User: The target is a DUF6911 family protein from Ralstonia pseudosolanacearum.

Target sequence: MKVTFGGYVIGSNEARNKLPLVINPSSEEISKRVFAVSGGVGVLAMRPDPAPEFGPLELTLYAEGGRFLLLLTEISEDGECNVRTLTNEDAASDFVSILGEMYPAKAVTSNSILVCSVFVEFSKVGDVSSGLMN

Starting minibinder: SVSRGSPQLMLLLKFLRRDPKLSVVNVRFNNLRGRPVRVRARRDPRRPGYFVIEVNGRTRTLSREEAREFLRRVHAGQ

Folding the sequences together gives this model.
Amino acid sequence: MKVTFGGYVIGSNEARNKLPLVINPSSEEISKRVFAVSGGVGVLAMRPDPAPEFGPLELTLYAEGGRFLLLLTEISEDGECNVRTLTNEDAASDFVSILGEMYPAKAVTSNSILVCSVFVEFSKVGDVSSGLMN
Amino acid sequence: SVSRGSPQLMLLLKFLRRDPKLSVVNVRFNNLRGRPVRVRARRDPRRPGYFVIEVNGRTRTLSREEAREFLRRVHAGQ
């Protein structure tokens, strides 16, 4: 299976510094990019190529201030879109800001190792375990 | 679910900002007041930069910025 892995880092002047697209990234390349965005603000996106007719279409990371929001976008056979997130049961029942929007803290993680493992799984399987994202 | 539709709002906002492969985004969630909503969003083929947004059966055609503001109010239950 072929995946593309791209994204950008947001600079202090809000300029987007695009990361070169990587095809079939190694676990090391995934880790380097997660680290690159964990120190500041950024977005990473992984997509299967070609896009499947249905099922998972994109795994996206939004990162800010050491916080990570992962969204798994999928399309069902009837054309409806679903979005799956991690569930962080240890987080408070409050909201946090990521890239100008408020999200429940339970959908957000600070665990960069977990984020890397989710991207690695997606790069190999084209999906993420329902035990991790639901 | 635990998110009260915030991931679905993020997908909708991403759709408005990007030129994604999706021609339509169709999601269900509970708004922040606990009420169920269904949102369908597509680009208006006749008006570039405009979006056709359907919420619980009612349709509006809105510019990108109007759609962003509208969807945030829908999410908040306003």

Model: All structures and binding effects discussed here come from computational prediction rather than measurement.

User: The first round is R72D, in the binder's second helix, where R72 forms a salt bridge with target E101. What is the predicted effect on binding?

Model: Negative. The variant has no reliable pose. Aspartate probably repels E101, which arginine attracts. The starting design remains the baseline.

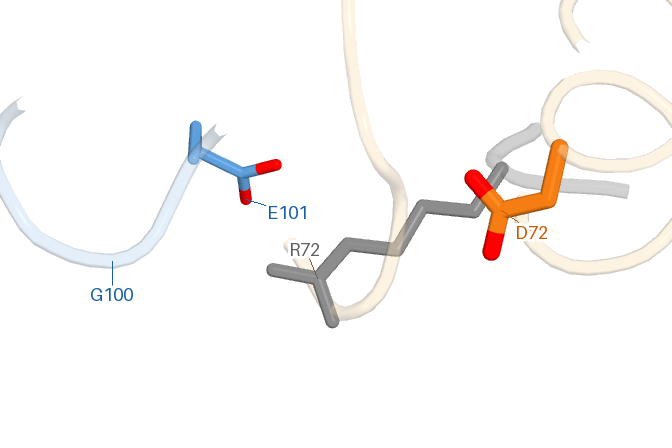
R72D near target G100 and E101, with the old side chain gray, the new one orange and target residues blue. Here and below, any dashes link polar atoms that lie close in one sampled model; only those that persist from model to model count as bonds in the text.

User: Binder loop residue K21 has no stable target contact. Is the K21N variant expected to bind less or more avidly than the baseline?

Model: More avidly, so K21N is carried forward. N21 rests against target R47, while binder R4 and R28 gain contacts with target F95 and E80, respectively. A neutral amide plausibly suits the neighborhood of R47 better than another positive charge.

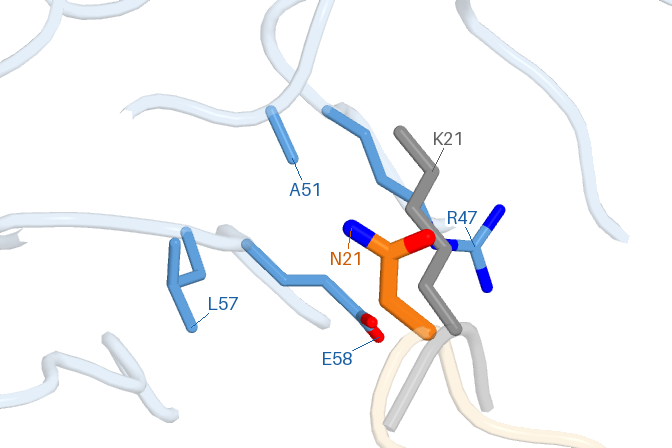
K21N near target R47, L57 and E58, with the old binder laid onto the new pose.

User: N26, in the binder's first strand, shares a backbone hydrogen bond with target C81. Does N26S make the modelled binder stickier?

Model: No, about equally sticky, and the baseline stands. Serine keeps the backbone pairing and hydrogen-bonds to target E80, which also gains a salt bridge from binder R38. Binder R4 leaves target F95. The asparagine side chain seems dispensable for this pairing.

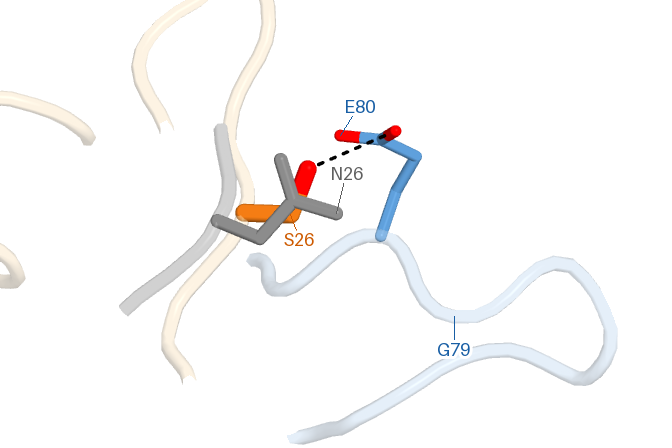
N26S beside target G79 and E80.

User: Following N26G, at that same position paired with target C81, how does the binder compare with the baseline?

Model: It is predicted to bind far worse, and cannot be placed with confidence. Glycine can make the same backbone bond in principle, but its flexibility may destabilize a strand that asparagine and serine both support.

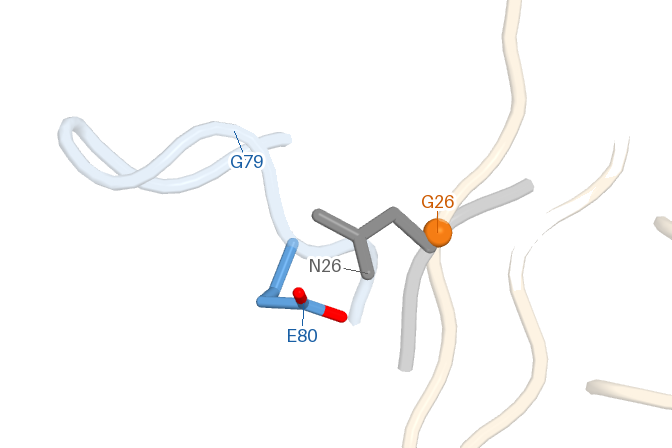
N26G beside target G79 and E80.

User: R4, in the binder's first helix, lies against target F95. What is the computed effect of R4Y on binding?

Model: Negative. Y4 finds no lasting partner on the target. Its rigid ring may be unable to follow the path of arginine's long, flexible chain, so R4 stays.

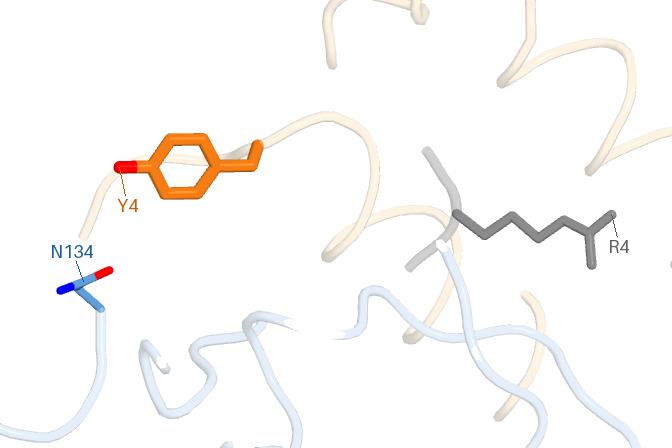
R4Y near target N134, with the old binder superimposed on the new pose.

User: This round pairs L11V with L13K in the first helix. L11 contacts target T73 and V83, and L13 grazes target E101. Is predicted binding less or more avid?

Model: Less avid. V11 keeps only V83, while K13 forms a salt bridge with E101. The pose shifts, binder M10 reaches target L71, and binder R72 loses its own bridge to E101. One bridge may simply displace another, though neither substitution can be blamed alone.

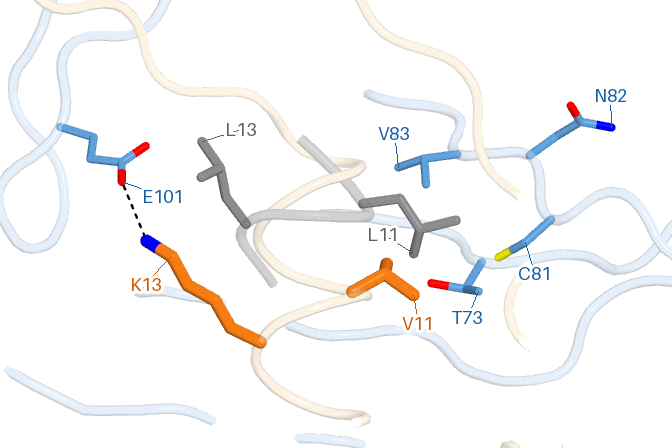
L11V and L13K with target T73, V83 and E101.

User: Binder loop residue R18 forms a salt bridge with target E58 but sits near the like charge of target R47. R68, in the second helix, has no consistent contact. Do R18T and R68W together make the binder stickier?

Model: No, far less sticky in the prediction, with no dependable pose. Losing the E58 bridge could outweigh any relief from repulsion, or the bulky tryptophan could be disruptive. This round cannot separate the two.

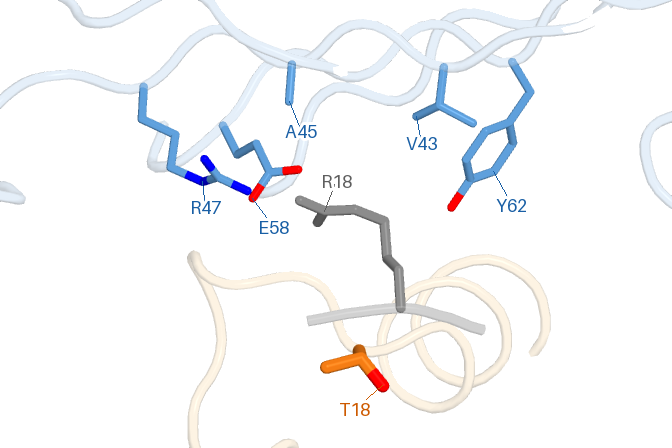
R18T near target R47, E58 and Y62, with the variant laid onto the earlier pose.

User: Binder loop residue L22 leans on target L57. How does L22V compare with the baseline?

Model: It is expected to bind worse. V22 holds no steady contact, probably because valine is too short to reach L57. Binder M10 gains target L71, but binder R4 loses target F95.

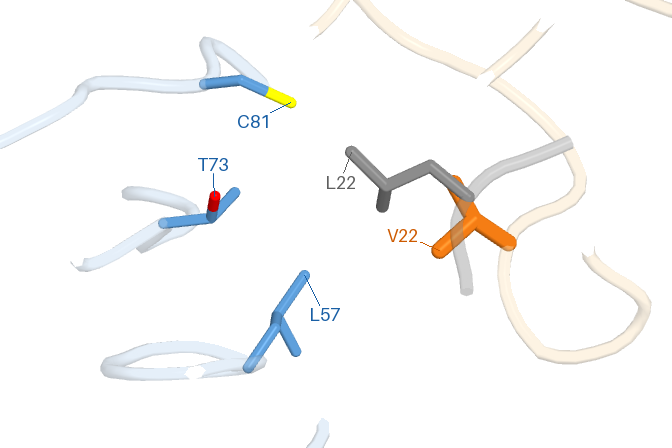
L22V with target L57, T73 and C81.

User: M10, in the first helix, packs against target Y103. What does M10Y do to predicted binding?

Model: Negative, and strongly so. No convincing pose emerges. The largely hydrophobic target surface here may accommodate a pliable methionine but lack room for a rigid ring.

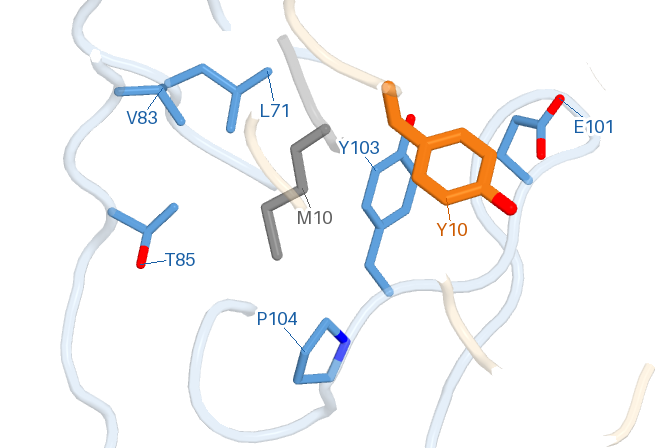
M10Y among target L71, V83, Y103 and P104, with the variant laid onto the earlier pose.

User: M10S puts a small residue at that same contact with target Y103. Less or more avid than the baseline?

Model: Less avid by prediction, again with an uncertain pose. Serine is probably too short and polar to replace methionine's packing. Together with tyrosine's larger loss, this suggests that both size and shape matter. M10 stays.

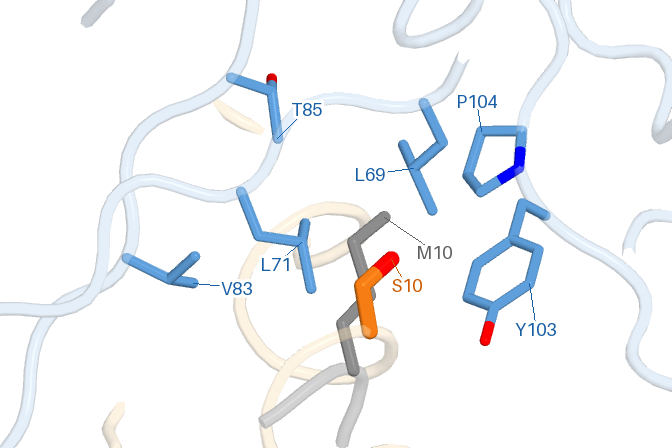
M10S among target L69, L71, Y103 and P104.

User: P7, in the first helix, touches target V83. Does P7K make the binder stickier?

Model: Yes, it is computed to be far stickier, and P7K joins K21N in the baseline. K7 still packs against V83 and adds a hydrogen bond to the backbone of target N134. The pose shifts, bringing binder V2 onto target P104, K106 and A107, while binder R4 leaves target F95. Lysine seems to supply both a nonpolar stem for packing and a polar tip with reach, and removing proline may also help the helix.

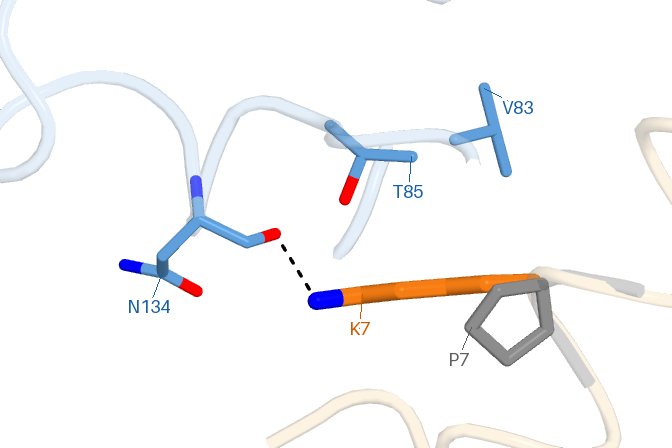
P7K with target V83, T85 and N134.

User: Binder L11 now contacts target T73, C81, N82 and V83. Binder R72 bridges to target E101 and hydrogen-bonds to the backbone of target M102. Following L11V with R72I, how does binding compare?

Model: It is predicted to be comparable, so neither is kept. V11 retains only V83, and I72 just brushes E101. Binder K14 loses its packing against target Y62 and L71, and binder D19 nears the like charge of target E58. These contacts do not explain the tolerance, but it hints that R72D suffers from more than a lost bridge.

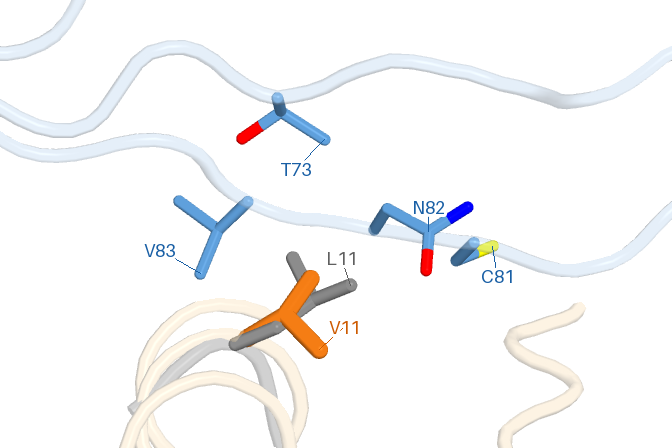
L11V with target T73, C81, N82 and V83.

User: V2, in the binder's opening loop, sits against target P104, K106 and A107. What is the modelled effect of V2I?

Model: Neutral, leaving the baseline unchanged. I2 touches K106 and A107 but not P104. Either branched hydrophobic residue appears adequate.

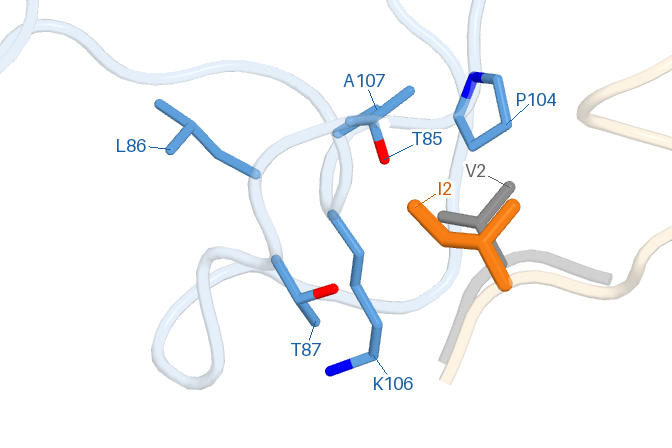
V2I with target P104, K106 and A107.

User: Binder loop residue P20 makes only glancing contact with target R47. Should the P20L variant bind less or more avidly?

Model: Far less avidly, according to the prediction, and its placement is unreliable. So slight a contact cannot explain the loss. Proline's rigid ring may hold the loop in a shape this baseline needs.

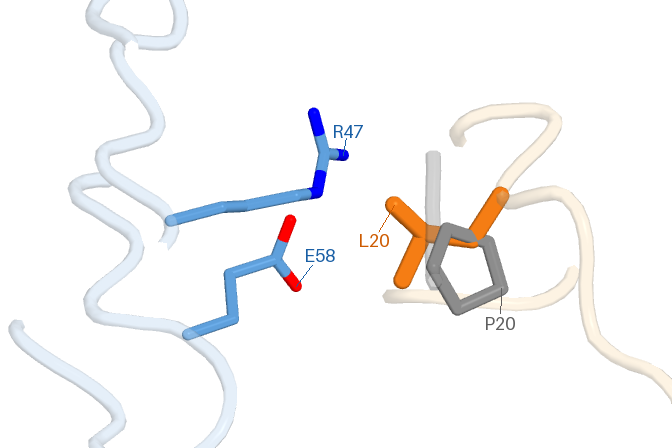
P20L near target R47 and E58, with the variant laid onto the earlier pose.

User: K14, in the first helix, forms a salt bridge with target E58 and packs against target T60, Y62 and L71. Does K14A make the binder stickier?

Model: No, it is modelled as about equally sticky, so the baseline holds. A14 only skims Y62. Binder Q8 and L11 lose target N82, and binder L22 loses target L57. New contacts may compensate: binder M10 reaches target L69, binder R17 makes a backbone hydrogen bond with target R16, and binder D19 hydrogen-bonds to target Y8.

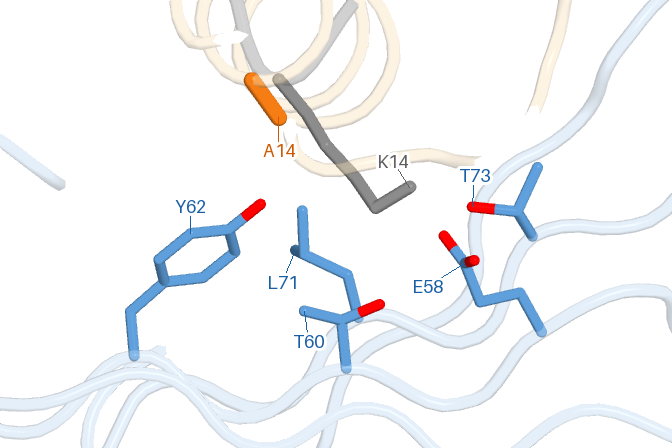
K14A with target E58, T60, Y62 and L71.

User: Combining K14A and P20L replaces both the lysine bridging to target E58 and the proline beside target R47. How does that compare with the baseline?

Model: It is predicted to bind better, and both substitutions enter the baseline. A14 packs against target Y62, and L20 against E58. Binder R17 trades hydrogen bonds with target L99 and Y103 for bonds with target Y8 and R16, despite R16's like charge, and binder L11 loses target N82.

Separately, K14A is neutral and P20L very harmful, so the gain belongs to the pair. Perhaps removing lysine frees room at E58 for leucine and lets the loop settle differently.

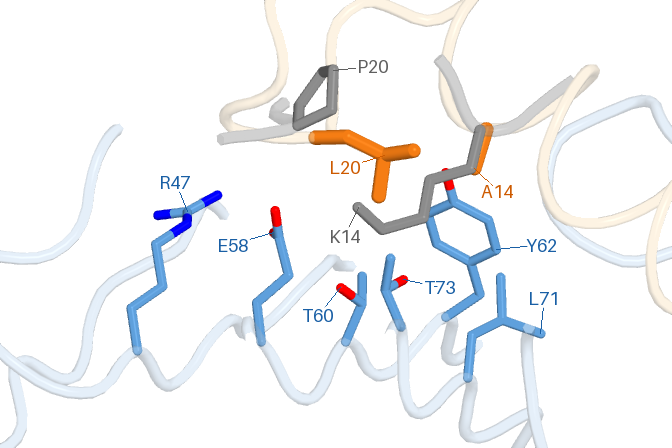
K14A and P20L with target R47, E58 and Y62.

User: Binder R17, in the first helix, now bonds to target Y8 and R16. Binder N21 touches target R47 and makes a backbone hydrogen bond with target E58. What is the predicted effect of R17W with N21Q?

Model: Negative. W17 keeps the backbone bond with R16 but loses Y8, while Q21 preserves both contacts. Binder L22 regains target L57, but binder D19 loses its hydrogen bond to target Y62, and L20 leaves E58. A disturbed polar network is a plausible cause, though neither substitution is isolated.

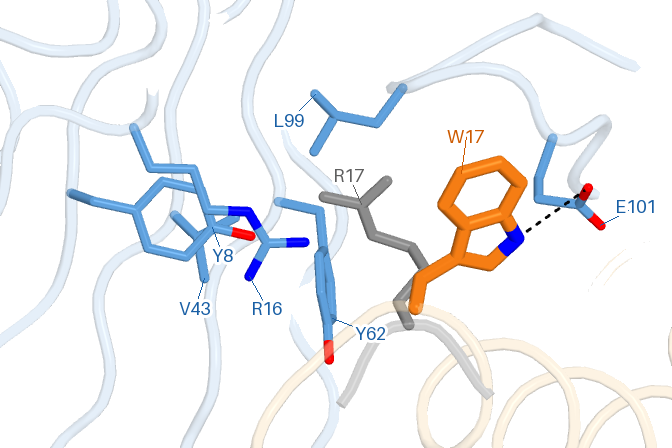
R17W with target Y8, R16 and Y62.

User: Binder A14 rests on target Y62. Is the A14D variant expected to bind less or more avidly?

Model: Less avidly, so alanine stays. D14 hydrogen-bonds to Y62 and packs against it and target L71. Binder R17 swings from target Y8 and R16 to L99, E101 and Y103. Partly burying a negative charge near target E58 may cost more than the new bond returns, a penalty that lysine and alanine would both avoid.

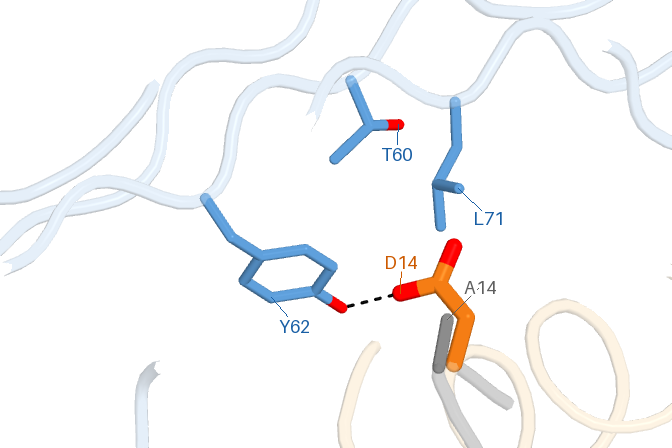
A14D with target T60, Y62 and L71.

User: Which design comes out best overall?

Model: The one carrying P7K, K14A, P20L and K21N. It is predicted to bind far better than the start, with a confidently modelled interface.

Final sequence: SVSRGSKQLMLLLAFLRRDLNLSVVNVRFNNLRGRPVRVRARRDPRRPGYFVIEVNGRTRTLSREEAREFLRRVHAGQ

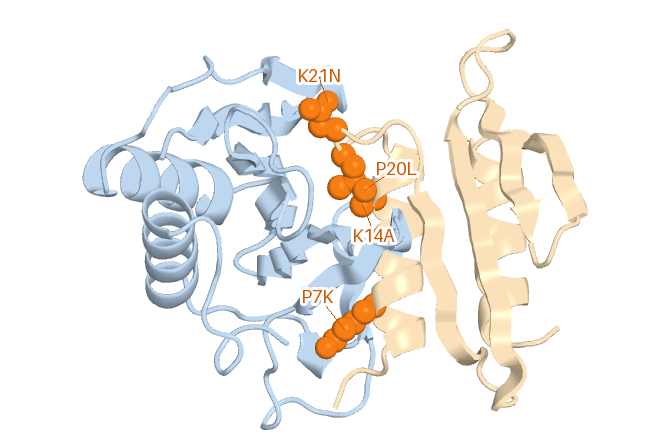
The final complex, with the target pale blue, the binder pale orange and side chains that differ from the start as orange spheres.

User: What does this target want from a binder?

Model: The predictions favor a first helix that lays nonpolar chains across the target's strands. That means a flexible methionine at binder position 10, against target L69, L71, Y103 and P104, and a lysine at 7 that covers target V83 and reaches the N134 backbone. Binder L11 and a valine or isoleucine at 2 extend the packing.

Around target R47, E58 and Y62, they favor alanine at binder position 14 together with leucine at 20, and a neutral asparagine at 21. Binder R17 and D19 add polar links to target Y8 and R16. The binder's strand pairs with target C81 through position 26, where asparagine or serine serves, and binder R68 and R72 complement target E101, although the R72 bridge appears replaceable.

The predictions disfavor aspartate at binder position 14 or 72, glycine at 26, tyrosine or serine at 10, tyrosine at 4, valine at 22, and leucine at 20 while K14 remains. They also disfavor L11V with L13K, R18T with R68W, and R17W with N21Q, each judged only as a pair.